# A nanobody against a bacterial relaxase domain

The surface covered by the binder combined helices, a little strand and neighbouring loops, with hydrophobic and aromatic side chains lying among charged ones. It belonged to a bacterial relaxase/mobilisation nuclease domain-containing protein, and the binder was a 120-residue nanobody (VHH). However plausible, the structures and binding effects described here were computed, not measured.

Target sequence: MDKDYDILKVIWHADGGDEYSTNATKYPSNEDCVGLRGYGVDADDPATAKMQFDSLSKYHGNEGKNEFIQFMISPLKETAPDAETAMEIADQVLDPLKDEYLILIGAHKKEHQKSDYHTHGYVGTTNLETGKMLHPTNKLNYAMAQRMADTIQKPVELVIERKNKSPEPDSSQNGGNNTEKKKDFTRIFYPHKNTND

Starting design: QVKLQQSGGGLVQPGGSLRLSCAASESIVKIIMAGWYRQAPGNQRELVATIVNSRKTFYADSVKGRFTISRDNAKNTVYLQMNNLEPGDTAVYYCNLLGSGKKSGAYTYWGQGTQVTVSS

Modelled complex:
């Protein structure tokens, strides 16, 4: 019998085109949105947010590369019974990145059997100070999942999903050999004991 | 509380020059990026110029070679020098600063806007 978990999904976006950055900055504020936060960007104005992300990436020569990493957080109903709780979880999980990267977070209401709210955290990969790119490594992804587990004091399922729209060769649209459409990677992270307080 | 105070706009003839200033009323701990935006009636806001880390600049194609963004970190002030002004430059100009404060995270701050009018 499978146990239900609070979920962190990491989605790697390999698209640097103008159309992709437009869509990434518009999606958080779509019609499902019940909350928005921006760090270094104006979350309520998608066109301005896009200009802010694009300016930094162009300045450092990172146009057309992995310009965003998306962290989607789907807490269980009992973990996040309202939008403010869901947003605060995402905000705390992303906290280590706030001083270094531009961040746009949208909270969406999506009624689901096990989860009522999820958040989409778009992190621009160009470092504000150095211009070096943040890479979606296992080290980063495991640290974010562990931080979420510690934040909520509950086990977290990490799911890593790749979406490759880069002009880099995946030589063609290979159809893949697997018709089952499963998660690319999953792992459960357990909270550390809270020994202070 | 950080507020941005803009100055330097006005009415000018084509070919003229103006210098816009944008000063923080309190020190921001660190300015990471600053920019100037403009909005004409009936149009969307557009980026005019940015400066990152006090050194590297970006300009909209429509203003390249005519406008220069700069900043003075000691005065916590950002400037836009506008030369060879054209009627198409008529807009409200807004400054934006991206800076780190005492709280975790980087925050944006907007100026109140300054009208620039270029007319013959």
């Amino acid at each position: 019998m499978d146990k239900d978990y609070d979920i962190l999904k990491v989605i790697w976006h390999a698209d640097g085109g103008d159309e992709y950055s437009t869509n990434a900055t518009k999606y958080p504020s779509n019609e499902d949105c019940v909350g928005l936060r921006g760090y270094g960007v104006d979350a309520d104005d998608p066109a301005t947010a896009k200009m802010q992300f694009d300016s930094l990436s162009k300045y450092h020569g990172n146009e057309g590369k992995n310009e965003f990493i998306q962290f989607m957080i789907s807490p269980l109903k009992e973990t996040a019974p309202d939008a403010e709780t869901a947003m605060e979880i995402a905000d705390q999980v992303l906290d280590p990145l706030k001083d270094e990267y531009l961040i746009l977070i949208g909270a969406h209401k999506k009624e689901h059997q096990k989860s009522d709210y999820h958040t989409h955290g778009y992190v621009g990969t160009t470092n504000l100070e150095t211009g070096k790119m943040l890479h979606p490594t296992n080290k980063l992804n495991y640290a974010m999942a562990q931080r979420m587990a510690d934040t909520i004091q509950k086990p977290v399922e990490l799911v890593i999903e790749r979406k490759n729209k880069s002009p880099e060769p995946d030589s063609s649209q290979n159809g893949g050999n697997n018709t089952e459409k499963k998660k690319d990677f999953t792992r459960i992270f357990y909270p550390h004991k809270n020994t202070n307080d | 509380q950080v507020k941005l105070q803009q100055s330097g706009g006005g009415l000018v003839q084509p070919g003229g020059s103006l210098r816009l200033s944008c000063a923080a009323s309190e020190s921001i701990v660190k300015i990471i990026m600053a920019g100037w935006y403009r909005q004409a009636p009936g149009n969307q806001r557009e980026l005019v110029a940015t400066i990152v880390n006090s050194r590297k600049t970006f300009y909209a194609d429509s203003v390249k070679g005519r406008f220069t963004i700069s900043r003075d970190n000691a005065k916590n002030t950002v400037y836009l020098q506008m030369n060879n002004l054209e009627p198409g430059d008529t807009a409200v100009y807004y400054c934006n600063l991206l800076g780190s404060g005492k709280k975790s995270g980087a925050y944006t701050y907007w100026g109140q806007g300054t009208q620039v009018t270029v007319s013959s």

Residues were numbered sequentially along each chain, not by an antibody scheme. Each candidate was made from the running best and compared with it.

## CDR3 and the target loop around D99

The first candidate carried S104E in the binder's CDR3. The starting design had no dependable placement on the target, so no contacts could be assigned to S104. Versus the running best, the S104E variant was predicted to be the stronger binder. E104 only grazed target Y39 and D99, which did not explain the gain, especially with an acid approaching another acid. S104E was carried forward.

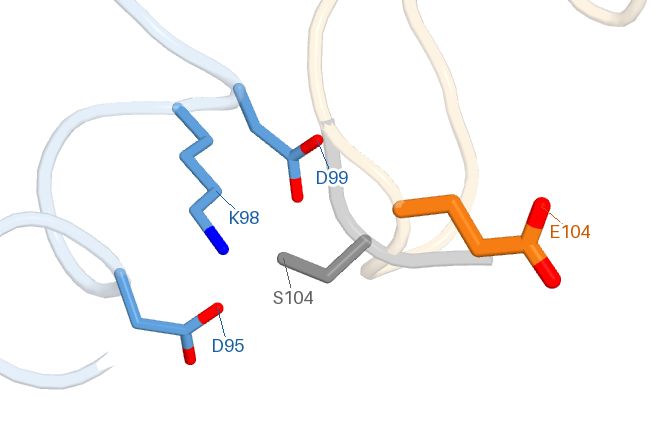
S104E, with the old side chain in gray, the new one in orange and target D95, K98 and D99 in blue. Throughout, dashed lines are the polar contacts of just the one model drawn; the text counts only contacts that most of the models share.

Next came S100G, at a CDR3 serine that lightly touched target D99 and E129. The bottom line on S100G was poorer predicted binding. G100 kept no consistent contact with the target. Glycine may have loosened the loop as well as removing those light contacts, and the serine stayed.

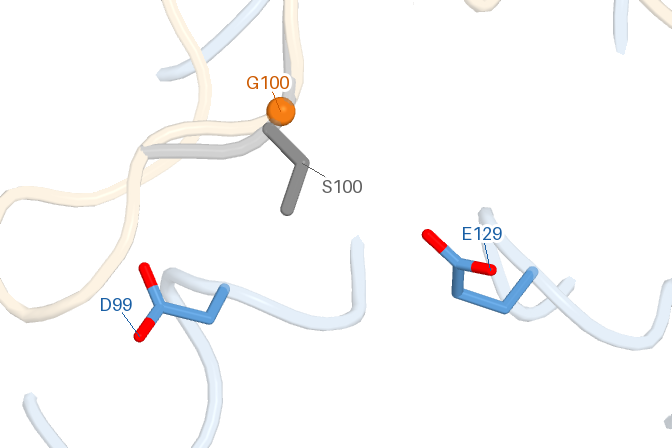
S100G, shown with target D99 and E129.

K102R exchanged one positive side chain for another in CDR3, where the lysine had brushed target D99. With K102R, the complex was expected to form more readily. R102 also only brushed D99, and the backbone of binder K103 lost its hydrogen bond to that residue. Arginine's broad charged group may have suited the acidic surroundings, but the contacts did not account for the gain. S104E/K102R became the running best.

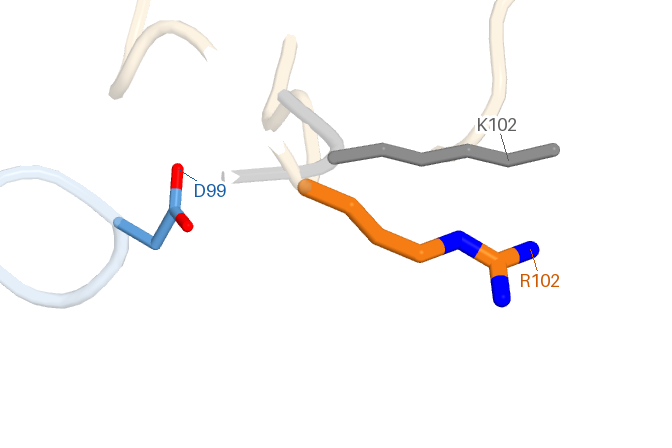
K102R, shown with target D99.

R102P then replaced that arginine, with its marginal contact to target D99, by proline. In the prediction, R102P left the nanobody a much weaker binder. The variant could not be placed reliably on the target. Proline removes the charge and restricts the backbone, and either change could have upset the loop. R102 was retained.

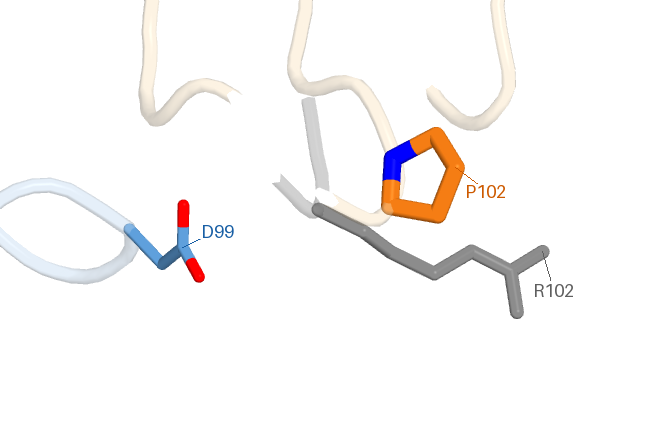
R102P, shown with target D99.

## CDR3 across target G40 and D99

Further along CDR3, T108N changed a threonine that rested against target G40. Against the running best, the T108N variant was predicted to be by far the weaker binder. N108 still lay against G40, but binder S100 lost its hydrogen bond to the backbone of target D99. This suggested that the threonine helped position distant parts of the loop. The replacement was dropped.

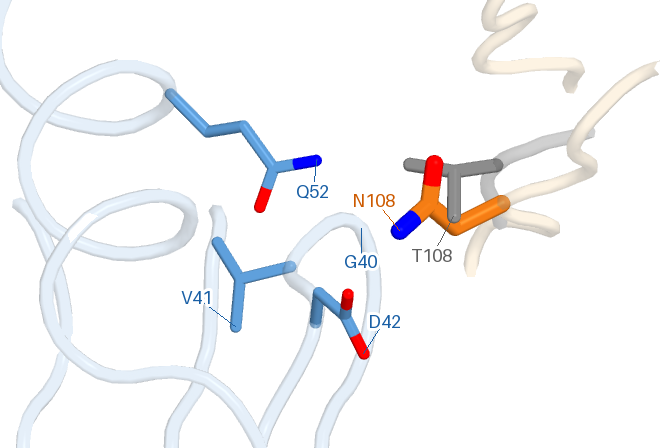
T108N, shown with target G40, V41, D42 and Q52.

G105I added a branched side chain to a CDR3 glycine whose backbone hydrogen-bonded to target D99. The computed verdict on G105I was much poorer binding. No trustworthy bound arrangement emerged. The loop probably needed either the small size of glycine or the unusual backbone angles it permits, and G105 stayed.

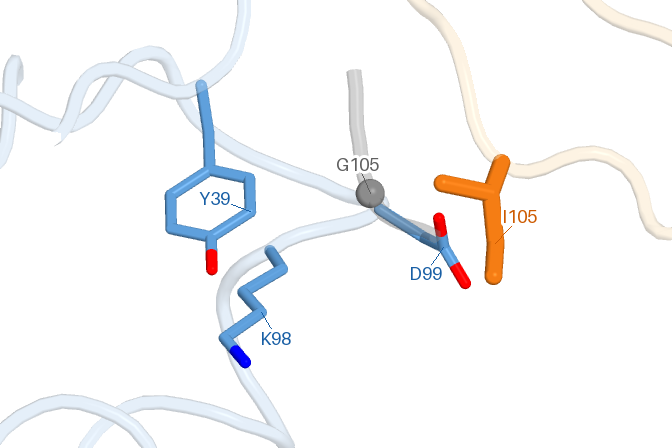
G105I laid onto the earlier design's pose, with target Y39, K98 and D99.

S100G was tried again, now in the design carrying R102, where the serine hydrogen-bonded to the backbone of target D99. With this replacement, the complex was predicted to form less readily. G100 again had no lasting target contact. Both results were consistent with serine steadying the loop near D99, so it was kept.

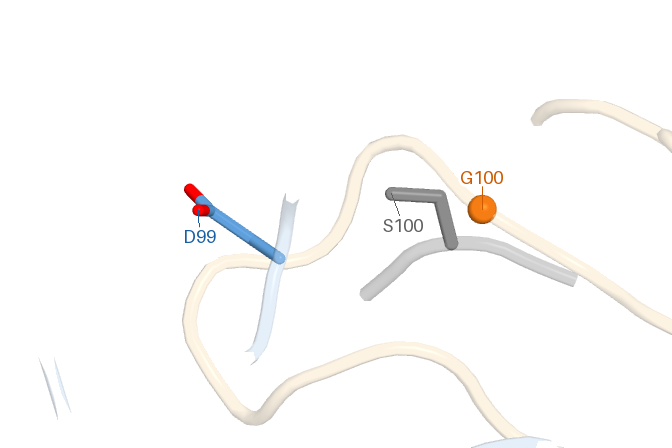
S100G, shown with target D99.

## CDR1 at the helix and the CDR3 glycines

In CDR1, M33I altered a methionine that lay against S55 and L56 on a target helix. M33I left the design a far weaker binder in the model. Its position on the target became uncertain. Isoleucine is also hydrophobic, but it is shorter and branches near the backbone, so it may have lacked the reach and flexibility to fit the helix. The candidate was set aside.

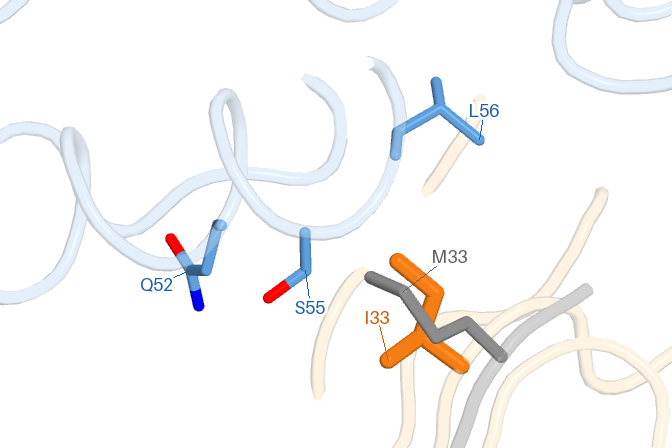
M33I, shown with target Q52, S55 and L56.

G101R put a long, positive side chain on a CDR3 glycine that just reached target D99. Compared with the running best, the G101R variant was expected to bind much more weakly. R101 made only glancing contact with D99 and gained no salt bridge. A nearby opposite charge apparently could not repay the loss of glycine's compactness or backbone freedom. G101 remained.

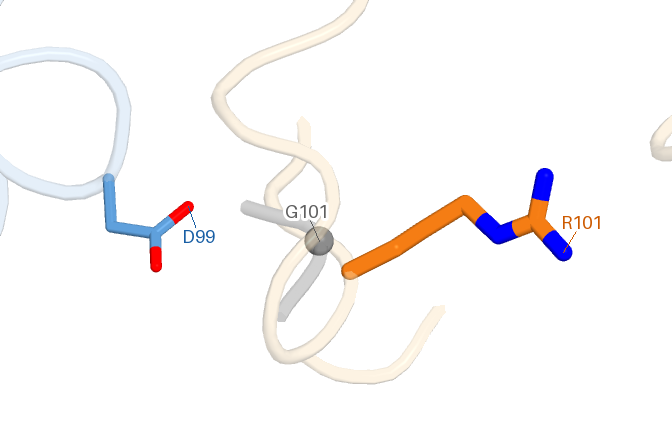
G101R, shown with target D99.

G105R placed arginine at the CDR3 glycine whose backbone bonded to target D99. For G105R, the prediction came down to much poorer binding. As with isoleucine, the binder found no well-defined position. Two chemically different side chains had given the same result, which pointed to a need for glycine itself. The running best was unchanged.

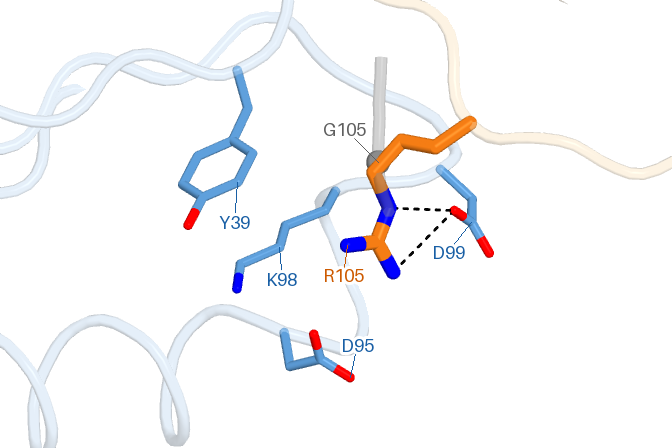
G105R, shown with target Y39, D95, K98 and D99.

M33Q swapped the CDR1 methionine on target S55 and L56 for a polar residue of similar length. After M33Q, the modelled complex was far less ready to form. Q33 hydrogen-bonded to S55 but no longer packed against L56. Together with M33I, this suggested that the site wanted a side chain both flexible and nonpolar, and that a hydrogen bond was a poor substitute. M33 stayed.

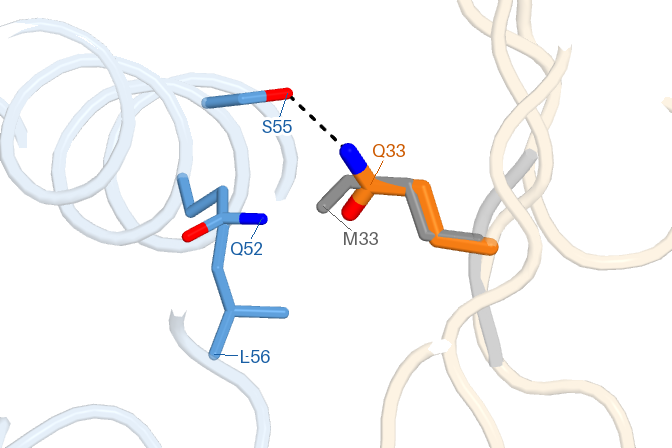
M33Q, shown with target Q52, S55 and L56.

G101L introduced a hydrophobic side chain where the CDR3 glycine skimmed target D99. G101L made the nanobody a much weaker predicted binder. No reliable placement was found. Since arginine had also fared badly here, added bulk or reduced backbone freedom seemed a likelier cause than charge. The glycine was kept.

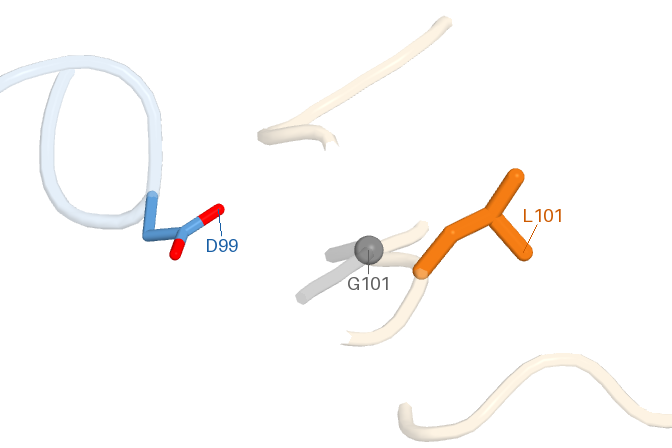
G101L, shown with target D99.

## CDR2 near target Y59

N53F installed an aromatic ring in CDR2, at an asparagine with no persistent target contact. Versus the running best, the N53F variant was computed to be the weaker binder. F53 found no steady partner either, so the contacts left the loss unexplained. The ring may have remained exposed or altered the loop's shape. It was not carried forward.

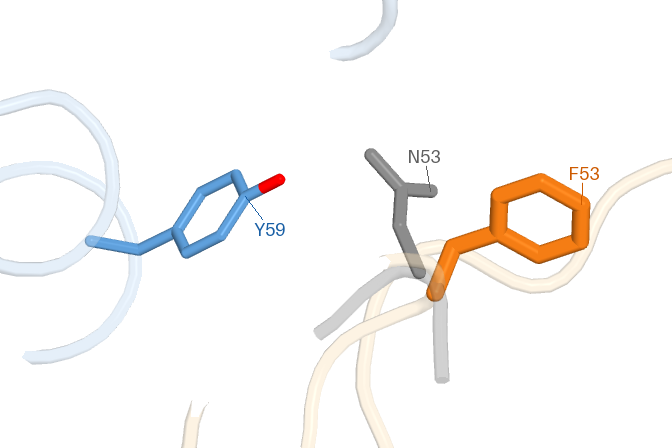
N53F, shown with target Y59.

## The ends of CDR3 near target G40 and Q52

T108I kept the branching of the CDR3 threonine that sat against target G40, while replacing its hydroxyl with a larger nonpolar group. The bottom line on T108I was much poorer computed binding. The variant had no dependable bound position. Branching alone was apparently insufficient, and threonine's hydroxyl or smaller size probably mattered too. T108 was retained.

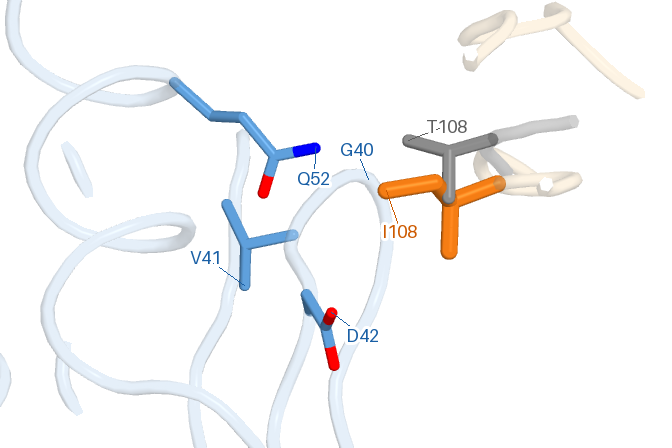
T108I, shown with target G40, V41, D42 and Q52.

T108Y put a hydroxyl-bearing ring at the same contact with target G40. With T108Y, the complex was expected to form far less readily. Again the binder could not be located with confidence. Asparagine, isoleucine and tyrosine had each shared something with threonine, so the position seemed to need small size, branching and polarity together. The candidate was dropped.

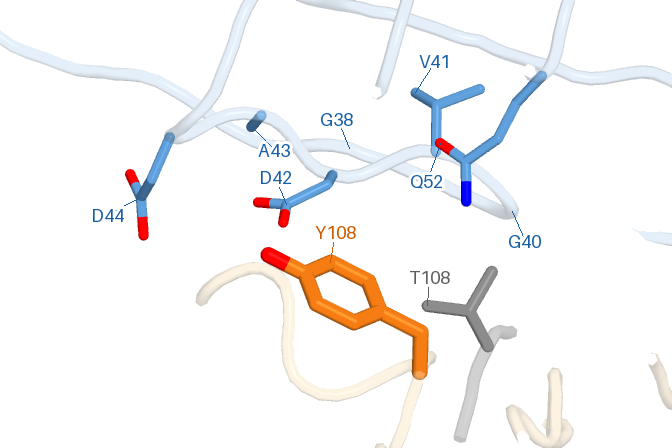
T108Y, shown with target G38, G40, V41, D42, A43, D44 and Q52.

At the start of CDR3, N96E lengthened and charged a residue that made faint contact with target Q52. N96E left the design a weaker binder by prediction. E96 hydrogen-bonded to Q52, and binder T108 traded its packing against target G40 for a hydrogen bond to that residue's backbone. Binder M33 also lost its packing against target S55, and binder S100 its bond to the target D99 backbone. The new bonds seemed to have come at the expense of the wider fit, and N96 stayed.

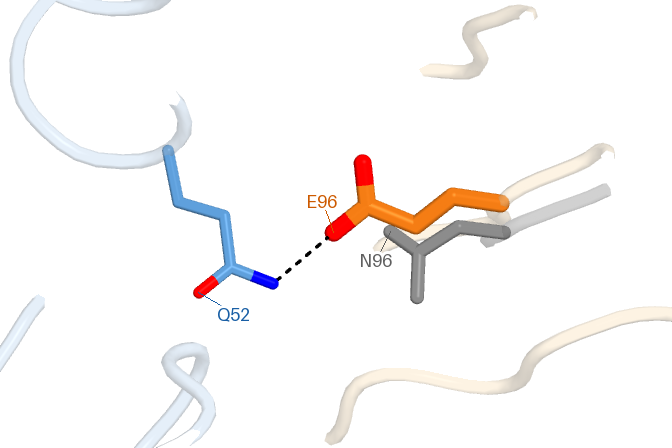
N96E, shown with target Q52.

## The two ends of CDR1

K30Y replaced a CDR1 lysine that formed a salt bridge with target E129. Beside the running best, the K30Y variant was predicted to be much the weaker binder. No clear docking arrangement remained. Tyrosine could not supply the positive charge, suggesting that the salt bridge had helped anchor CDR1. The lysine was kept.

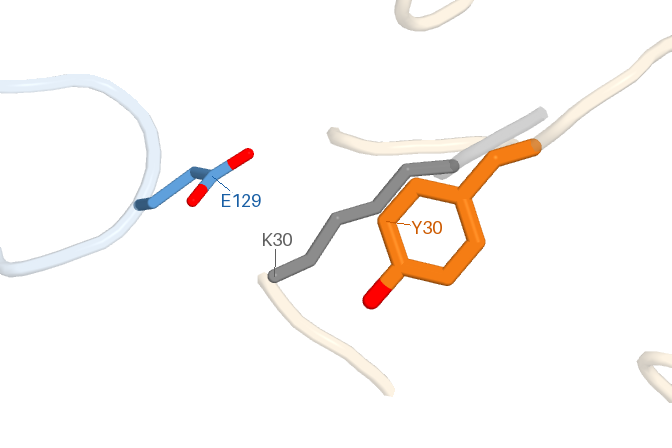
K30Y, shown with target E129.

A34I enlarged a CDR1 alanine that had no regular contact with the target. The modelled result for A34I was improved binding. I34 had no such contact either, but binder R45 gained packing against target M51, while binder M33 and W110 lost packing against target S55 and T48, respectively. This position usually faces a nanobody's core, so isoleucine may have filled space there and adjusted the binding face indirectly. A34I was carried forward.

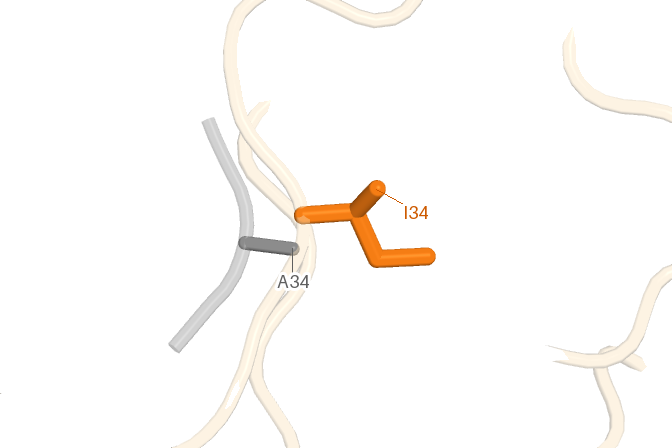
A34I, with no target residue close enough to be drawn.

## The whole interface

The best design overall carried A34I/K102R/S104E. It was predicted to bind far better than the start, with moderate confidence in the modelled interface.

Final design: QVKLQQSGGGLVQPGGSLRLSCAASESIVKIIMIGWYRQAPGNQRELVATIVNSRKTFYADSVKGRFTISRDNAKNTVYLQMNNLEPGDTAVYYCNLLGSGRKEGAYTYWGQGTQVTVSS

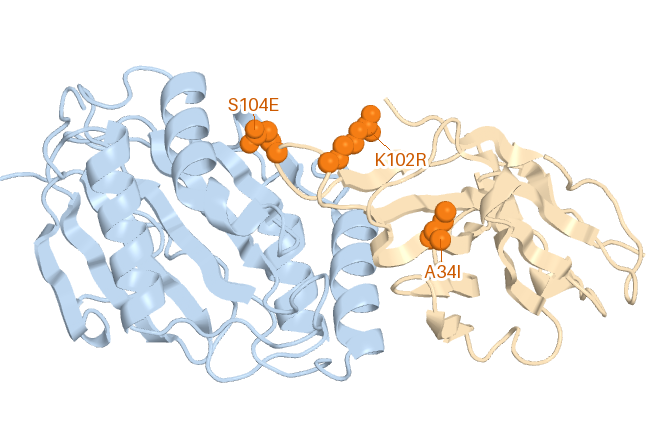
The final complex, with the target in pale blue, the binder in pale orange and the side chains that differ from the start as orange spheres.

In this model, the binder's framework shared the interface with its loops. Framework Y37 and R45 lay against target M51, Q44 met target A47, and W110 both packed against and hydrogen-bonded to target D42. In CDR2, V52 and K56 covered target Y59, and F58 met target K58. CDR1 I32 touched target L128, while CDR3 L98 rested on target G40 and L102, and the backbone of binder A106 bonded to the backbones of target G40 and K98. None of these binder positions was varied, so their preferences remained untested.

Among the tested binder positions, the predictions favored a positive lysine at 30 opposite target E129, a flexible, nonpolar methionine at 33 against target L56, and a compact threonine at 108 against target G40 and V41. Near target D99, they favored serine at 100 and glycines at 101 and 105, with the G101 backbone bonding to D99 in the final model. They also preferred I34, R102 and E104, although direct contacts explained little of those gains. They disfavored bulky side chains at either glycine, proline at 102, phenylalanine at 53, and replacements such as M33Q and N96E that gained hydrogen bonds while giving up existing packing.